# Designing a minibinder against a Salinibacterium DUF4166 protein

The target is a DUF4166 domain-containing protein from Salinibacterium.

Target sequence: MTTSVYARALGDRFGMLHPELRRWFDSTTSVSGHGVFSEVGPRHRWLRPAFAAASRIGLLFAEQGRDVPFDVTMSPAGGNTVATRRVLHFATGSRVISDTTRVARGRLIDAHARGRLKVEMTPDVVDGALIVVSARARFMLGRCPCPVPSPRVQLRHAWDETREVHTIDVSVRVPVLGEVFGYRGHFVGPHA

Starting binder: SDDESDEEDEKYKKAFKRAYKELKKEGDYELLAFLIFALYGFVSRKSVKKILKEVMGLTDEQIEELFELIEKSGDGDEDAFDEAVELLKKILKQ

Predicted starting complex, target first:
Amino acid sequence: MTTSVYARALGDRFGMLHPELRRWFDSTTSVSGHGVFSEVGPRHRWLRPAFAAASRIGLLFAEQGRDVPFDVTMSPAGGNTVATRRVLHFATGSRVISDTTRVARGRLIDAHARGRLKVEMTPDVVDGALIVVSARARFMLGRCPCPVPSPRVQLRHAWDETREVHTIDVSVRVPVLGEVFGYRGHFVGPHA
Amino acid sequence: SDDESDEEDEKYKKAFKRAYKELKKEGDYELLAFLIFALYGFVSRKSVKKILKEVMGLTDEQIEELFELIEKSGDGDEDAFDEAVELLKKILKQ
């Protein structure tokens, strides 16, 4: 019987997750949810060309908005991989973002830009919440250093007991500039 | 004579040169275009122009054409990035 990618990455710490997070992350089948991002997108207008280009290679997006509805699906994609698809419903049109996450030796490896960018991630559990922090971003399977300041990705996924929803906060930070891209919101799921 | 931005520019130039060498070898002009668009966002226009001239051997005219496409992309032109990729292919494939 195959355990989930996140259960394997966290090991004994998986049991420290809030029960609702365990239901979401321990699934061996697809799980889906929907929600609203209260805030999403690039933080600086002068970086919009960079994020537009990133979108074209399958990494993030340049759209910016508040109270953006979204759908999310996490699906098994092999024995050690999960695929995540997000559909964000901006006023200007829908944006689809896909990535895969693989577990190897207690680390998570996110693949973006159709496999050309790999981000090593370290998961942990704090107060029942999932915390995932990037260690390094490399492209071309680690053959090329990042020629711009390496971004630092931080994700917090928690359960809000009062509202009975999942909360998610993702920030991308670079040295000196601070947060350059982010999204924050809540969602309900898995759907029946 | 000494300028703090020159030291920073040399870091970006060195890193970009290493990436360019690999991306040109692999023929990944899409990722190369992305890195140029990203560099434009983090380094001054003057410094980007200098790096592109010194590392890639682009002419002033080619660089200004790329800059125009970057600006169009930032203004919402959904074709501008692909046009930049095609421009790079044209320039670098001979």

All structures here are predicted, and every effect comes from comparing modelled interfaces rather than from measurement.

## The target's proline-rich loop and neighboring helix

Consider the binder mutations Ala15→Ile/Ala38→Phe, which are predicted to worsen binding greatly. Ile15 meets target Pro149 instead of Pro147, and Phe38 presses on target Ala50, which the alanine only grazed. Binder Tyr12, Arg18 and Leu35 all lose contacts with the target's prolines. The added bulk may displace that loop, though neither mutation can be blamed alone. The starting design remains the running best.

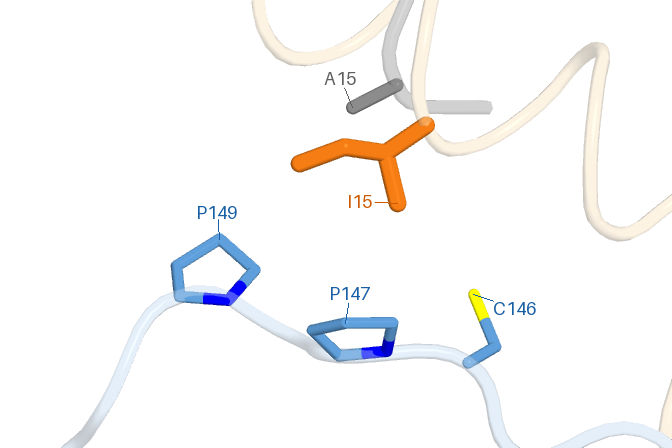
Ala15→Ile near target Cys146, Pro147 and Pro149, with the old side chain gray, the new one orange and target residues blue. Only one of the repeated predictions is pictured each time, with dashes for its possible hydrogen bonds; the text follows the consensus of the predictions, so the two can differ.

The predicted affinity of the Leu39→Trp variant, set against the running best, comes out about even. On binder helix 2, leucine only brushed target Val148, whereas tryptophan lies against target Pro147 and hydrogen bonds to its backbone. These new contacts bring no clear benefit, and Leu39 stays.

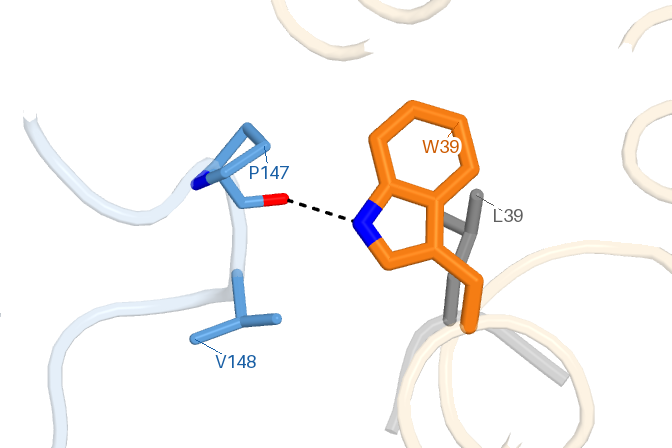
Leu39→Trp beside target Pro147 and Val148.

Modelled binding after Phe34→Leu/Phe37→Ser deteriorates sharply. Leu34 keeps the contacts with target Ala53, Ala54 and Ile57, but Ser37 hardly reaches target Pro49 and Ala53, which phenylalanine covered. Alanines leave a helix face shallow, so a partner probably needs large side chains to cover it. Both phenylalanines are retained.

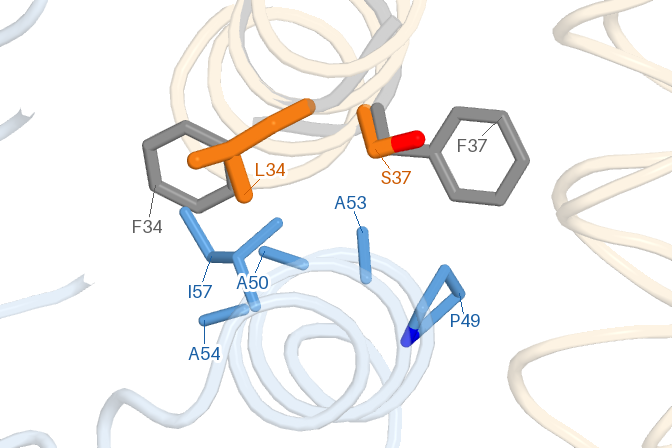
Phe34→Leu/Phe37→Ser facing target Pro49, Ala50, Ala53, Ala54 and Ile57.

Think of Ala15→Leu as a predicted upgrade to binding. From binder helix 1, alanine touched target Pro147, while leucine spans Pro145, Val148 and Pro149. Nearby, binder Glu8 and Lys11 pick up target Val176 and Pro149. Leucine's nonpolar reach seems to suit this hydrophobic loop, and the variant becomes the running best.

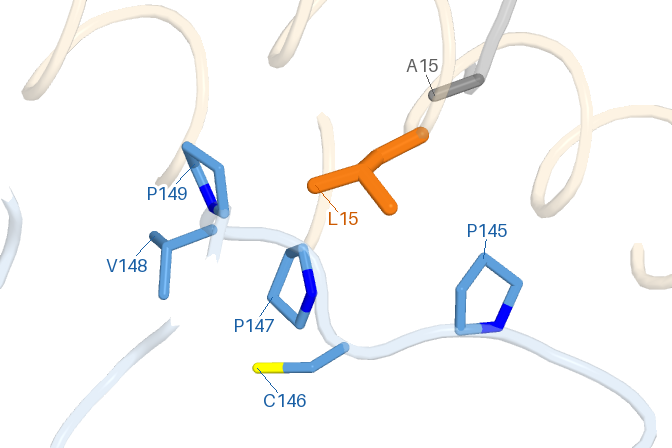
Ala15→Leu along the target loop from Pro145 to Pro149.

Following Tyr12→Phe/Leu15→Phe, the complex shows essentially unchanged predicted binding. Phe15 gives up target Pro145 but adds Phe139, Cys146 and Pro147. Phe12 keeps target Pro149 and loses Val148, and the new contacts of binder Glu8 and Lys11 shift or disappear. Gains and losses may cancel, and neither mutation is kept.

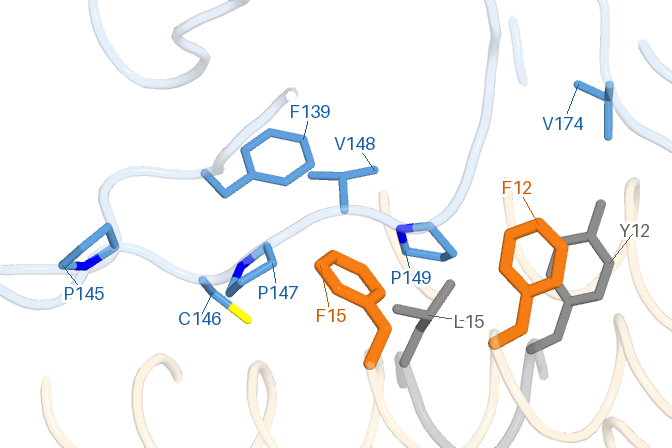
Tyr12→Phe/Leu15→Phe among target Phe139, Pro145 through Pro149, and Val174.

The Ile70→Asp change is expected to hurt binding severely. Isoleucine on binder helix 4 rests against target Pro49, and with aspartate the complex can no longer be modelled with confidence. A charge is plausibly costly against a nonpolar ring, but there is no reliable structure to confirm this. Ile70 stays.

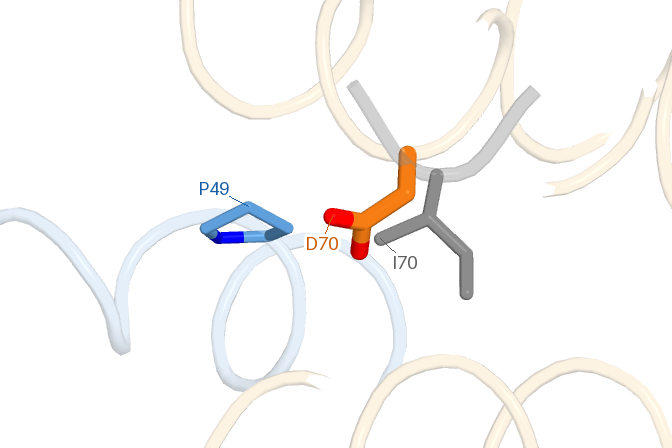
Ile70→Asp and target Pro49.

## Around target Phe139, Pro145 and Ala52

Consider Leu35→Phe, which tends to improve binding in the predictions. In the running best, this helix 2 leucine contacts target Pro147. Phenylalanine keeps that contact and extends to target Phe139 and Cys144, probably because a broad ring fills the hydrophobic space more completely. It joins Leu15 in the new running best.

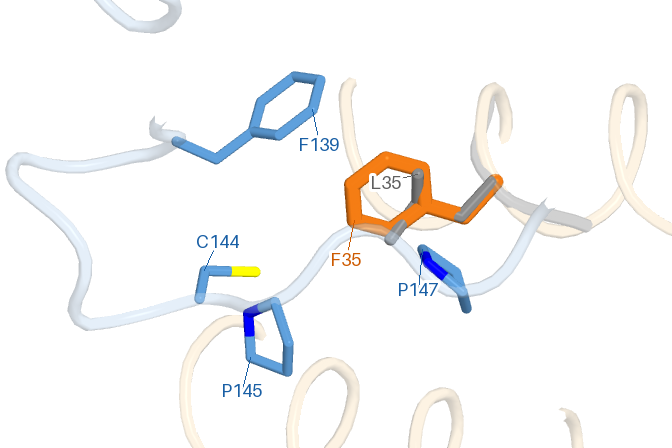
Leu35→Phe beside target Phe139, Cys144, Pro145 and Pro147.

The computed affinity of the Ala19→Trp variant comes out behind the running best. Alanine on helix 1 sat against target Pro145, but tryptophan lies over Val148 and Pro149, and the binder shifts position. Binder Glu22 also loses a salt bridge to target Arg143. The ring appears too large for the original arrangement, so Ala19 remains.

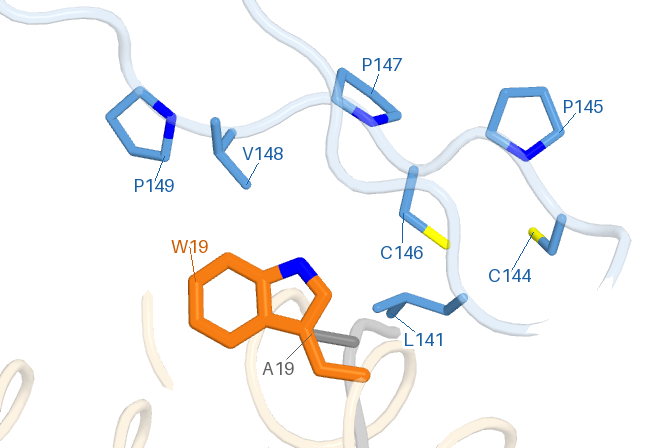
Ala19→Trp near target Leu141 and Cys144 through Pro149.

Predicted binding after Ser73→Thr/Glu78→Lys improves. Thr73 on helix 4 only skims target Ala52, much as serine did, and Lys78 in a binder loop grazes target Arg56, where glutamate had no stable contact. Farther away, binder Leu23 and Glu26 settle onto target Leu141. Such faint contacts at the mutated sites do not explain the gain, and neither mutation can be credited separately. Both enter the running best.

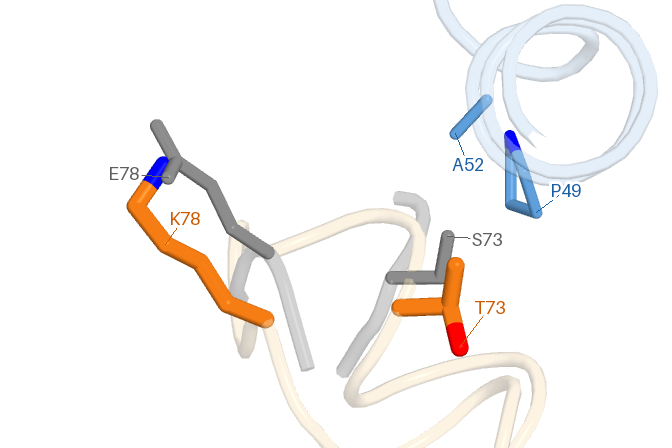
Ser73→Thr/Glu78→Lys, with target Pro49 and Ala52.

Think of the reversal Phe35→Leu as a predicted downgrade to binding. Phenylalanine now touches target Phe139 and the whole stretch from Cys144 to Pro147, while leucine holds only Pro147. Comparing the same two residues in a second background supports the inference that the ring's coverage matters. Phe35 is kept.

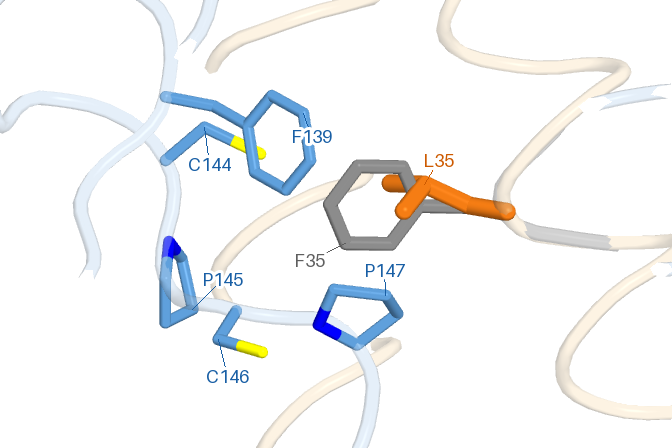
Phe35→Leu against target Phe139 and Cys144 through Pro147.

Following Ala19→Asn/Phe37→Tyr, the modelled complex shows comparable binding. Asn19 contacts target Cys144 and Pro145 more closely than alanine and hydrogen bonds to the Pro145 backbone. Tyr37 covers target Pro49 and Ala53 just as phenylalanine does. The hydrogen bond may merely repay the cost of taking asparagine out of water. The running best is unchanged.

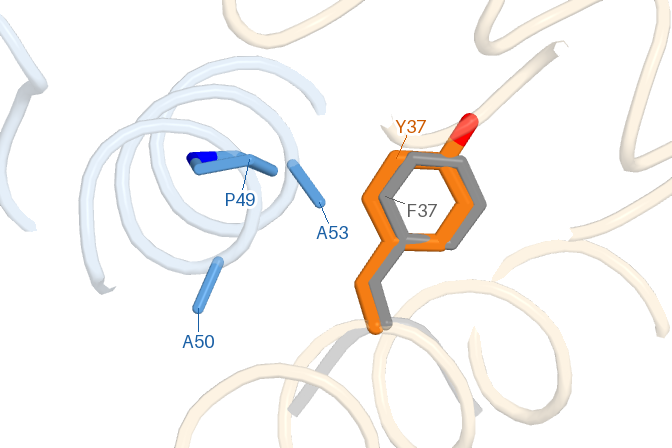
Phe37→Tyr over target Pro49, Ala50 and Ala53.

## The rim of the interface

The Glu30→Phe/Lys78→Arg change hurts predicted binding badly. Glu30 on helix 2 both touches target Ile57 and forms a salt bridge with target Arg116. Phenylalanine keeps Ile57 and adds target Arg56, but cannot pair with a charge. Arg78 stays as marginal as lysine, so the lost salt bridge is the likelier cause, although it is not tested alone. Both mutations are dropped.

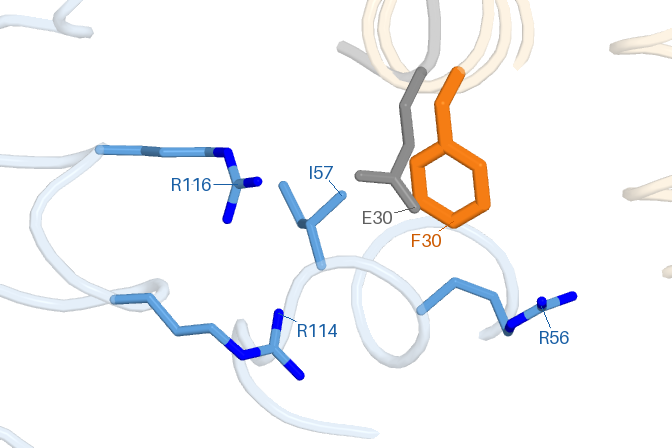
Glu30→Phe near target Arg56, Ile57, Arg114 and Arg116.

Consider Lys11→Trp/Glu26→Leu, which tends to worsen modelled binding. Trp11 still meets target Pro149, and Leu26 adds target Gly142 to its Leu141 contact. However, binder Tyr12 loses target Val148, and binder Leu15 and Arg18 lose target Pro145. Making both ends of helix 1 more hydrophobic seems to unsettle the packing between them, and the pair is not adopted.

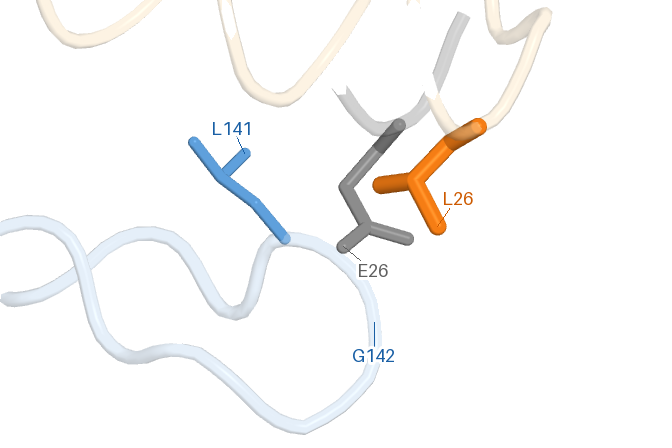
Glu26→Leu beside target Leu141 and Gly142.

Against the running best, the Arg18→Met/Phe81→Leu variant comes out behind in predicted affinity. Met18 contacts target Cys146 instead of Pro145, while Leu81 on helix 5 meets target Ala53 and Arg56 with a smaller side chain than before. Binder Lys11 and Tyr12 also leave target Pro149. Either mutation could be responsible, and neither is carried forward.

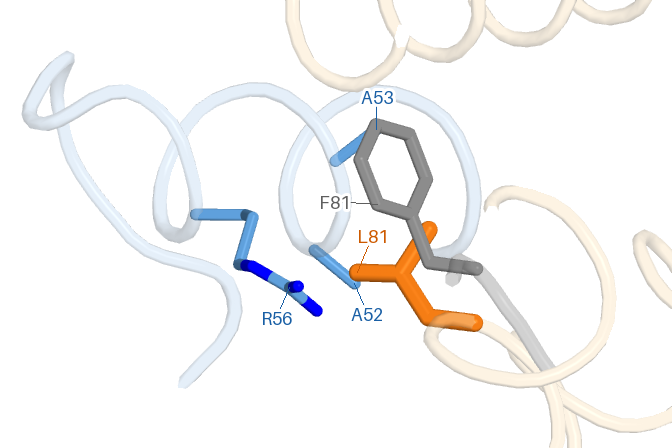
Phe81→Leu facing target Ala52, Ala53 and Arg56.

Computed binding after Glu22→Lys deteriorates. Glutamate on helix 1 lay against target Gly142, whereas lysine touches Cys144 and hydrogen bonds to the Arg143 backbone. Target Leu141 trades binder Leu23 and Glu26 for Phe34 and Phe35. This rearrangement, or a positive charge near that arginine, may outweigh the new bond. Glu22 stays.

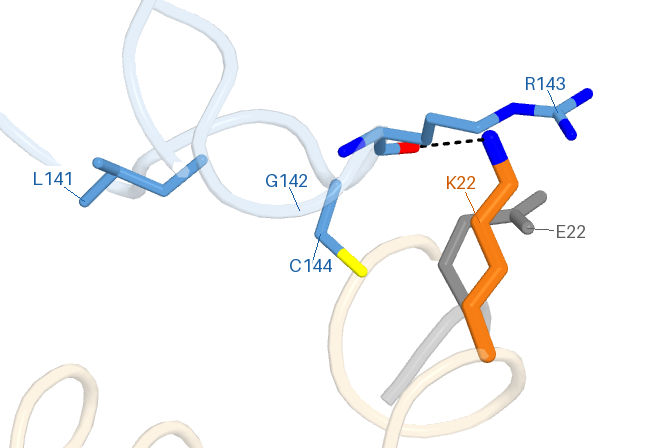
Glu22→Lys beside target Leu141, Gly142, Arg143 and Cys144.

Think of Phe81→Asp as a downgrade to expected binding. Aspartate forms a salt bridge with target Arg56 but gives up the ring's packing against Ala53 and Arg56. Binder Asp82 already pairs with that arginine in the starting design, so another acid probably offers less than the lost nonpolar cover. Phe81 is retained.

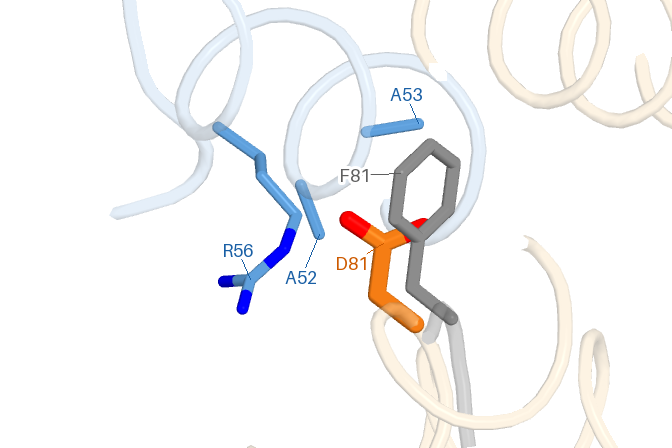
Phe81→Asp near target Ala52, Ala53 and Arg56.

Following Tyr12→Met, the complex shows impaired predicted binding. Tyrosine rests on target Val148 and Pro149, but methionine finds no lasting contact, and binder Lys11 and Leu15 lose contacts with the same loop. A rigid ring may steady this part of helix 1 better than a flexible chain does. Tyr12 stays.

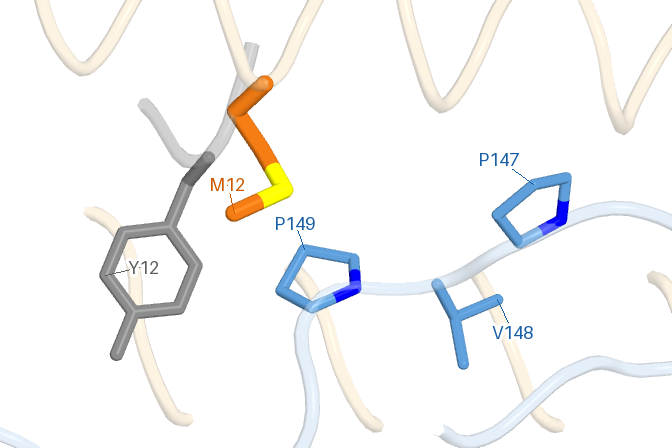
Tyr12→Met beside target Pro147, Val148 and Pro149.

## The whole interface

The best design overall carries Ala15→Leu/Leu35→Phe/Ser73→Thr/Glu78→Lys. It is predicted to bind far better than the starting design, and its interface is modelled with confidence.

Final binder: SDDESDEEDEKYKKLFKRAYKELKKEGDYELLAFFIFALYGFVSRKSVKKILKEVMGLTDEQIEELFELIEKTGDGDKDAFDEAVELLKKILKQ

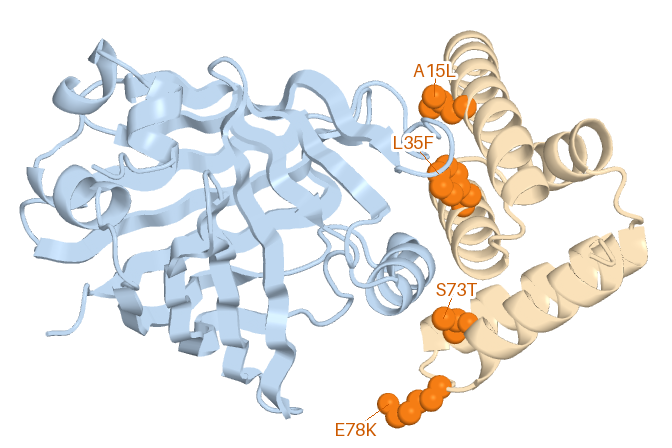
The final complex, with the target pale blue, the binder pale orange and the side chains that differ from the start as orange spheres.

The predictions favor hydrophobic cover on two target surfaces. Along the target's Phe139 to Pro149 stretch, they favor leucine over alanine at binder position 15, phenylalanine at 35 and an aromatic ring at 12. Across the target helix from Pro49 to Ile57, they favor keeping binder Phe34, Phe37, Ile70 and Phe81, although the evidence for 34 and 37 comes only from paired mutations. Binder Phe42 also packs against target Leu47, Val148, Leu177 and Val180, but is never varied.

At the rim, the predictions favor keeping binder Glu22 and the Glu30 that pairs with target Arg116, while Thr73 and Lys78 are supported only together. They disfavor tryptophan at binder position 19, aspartate at 70 or 81, and the combined enlargement of 15 and 38 to isoleucine and phenylalanine. Above all, they favor preserving close nonpolar packing over trading it for a new hydrogen bond or salt bridge.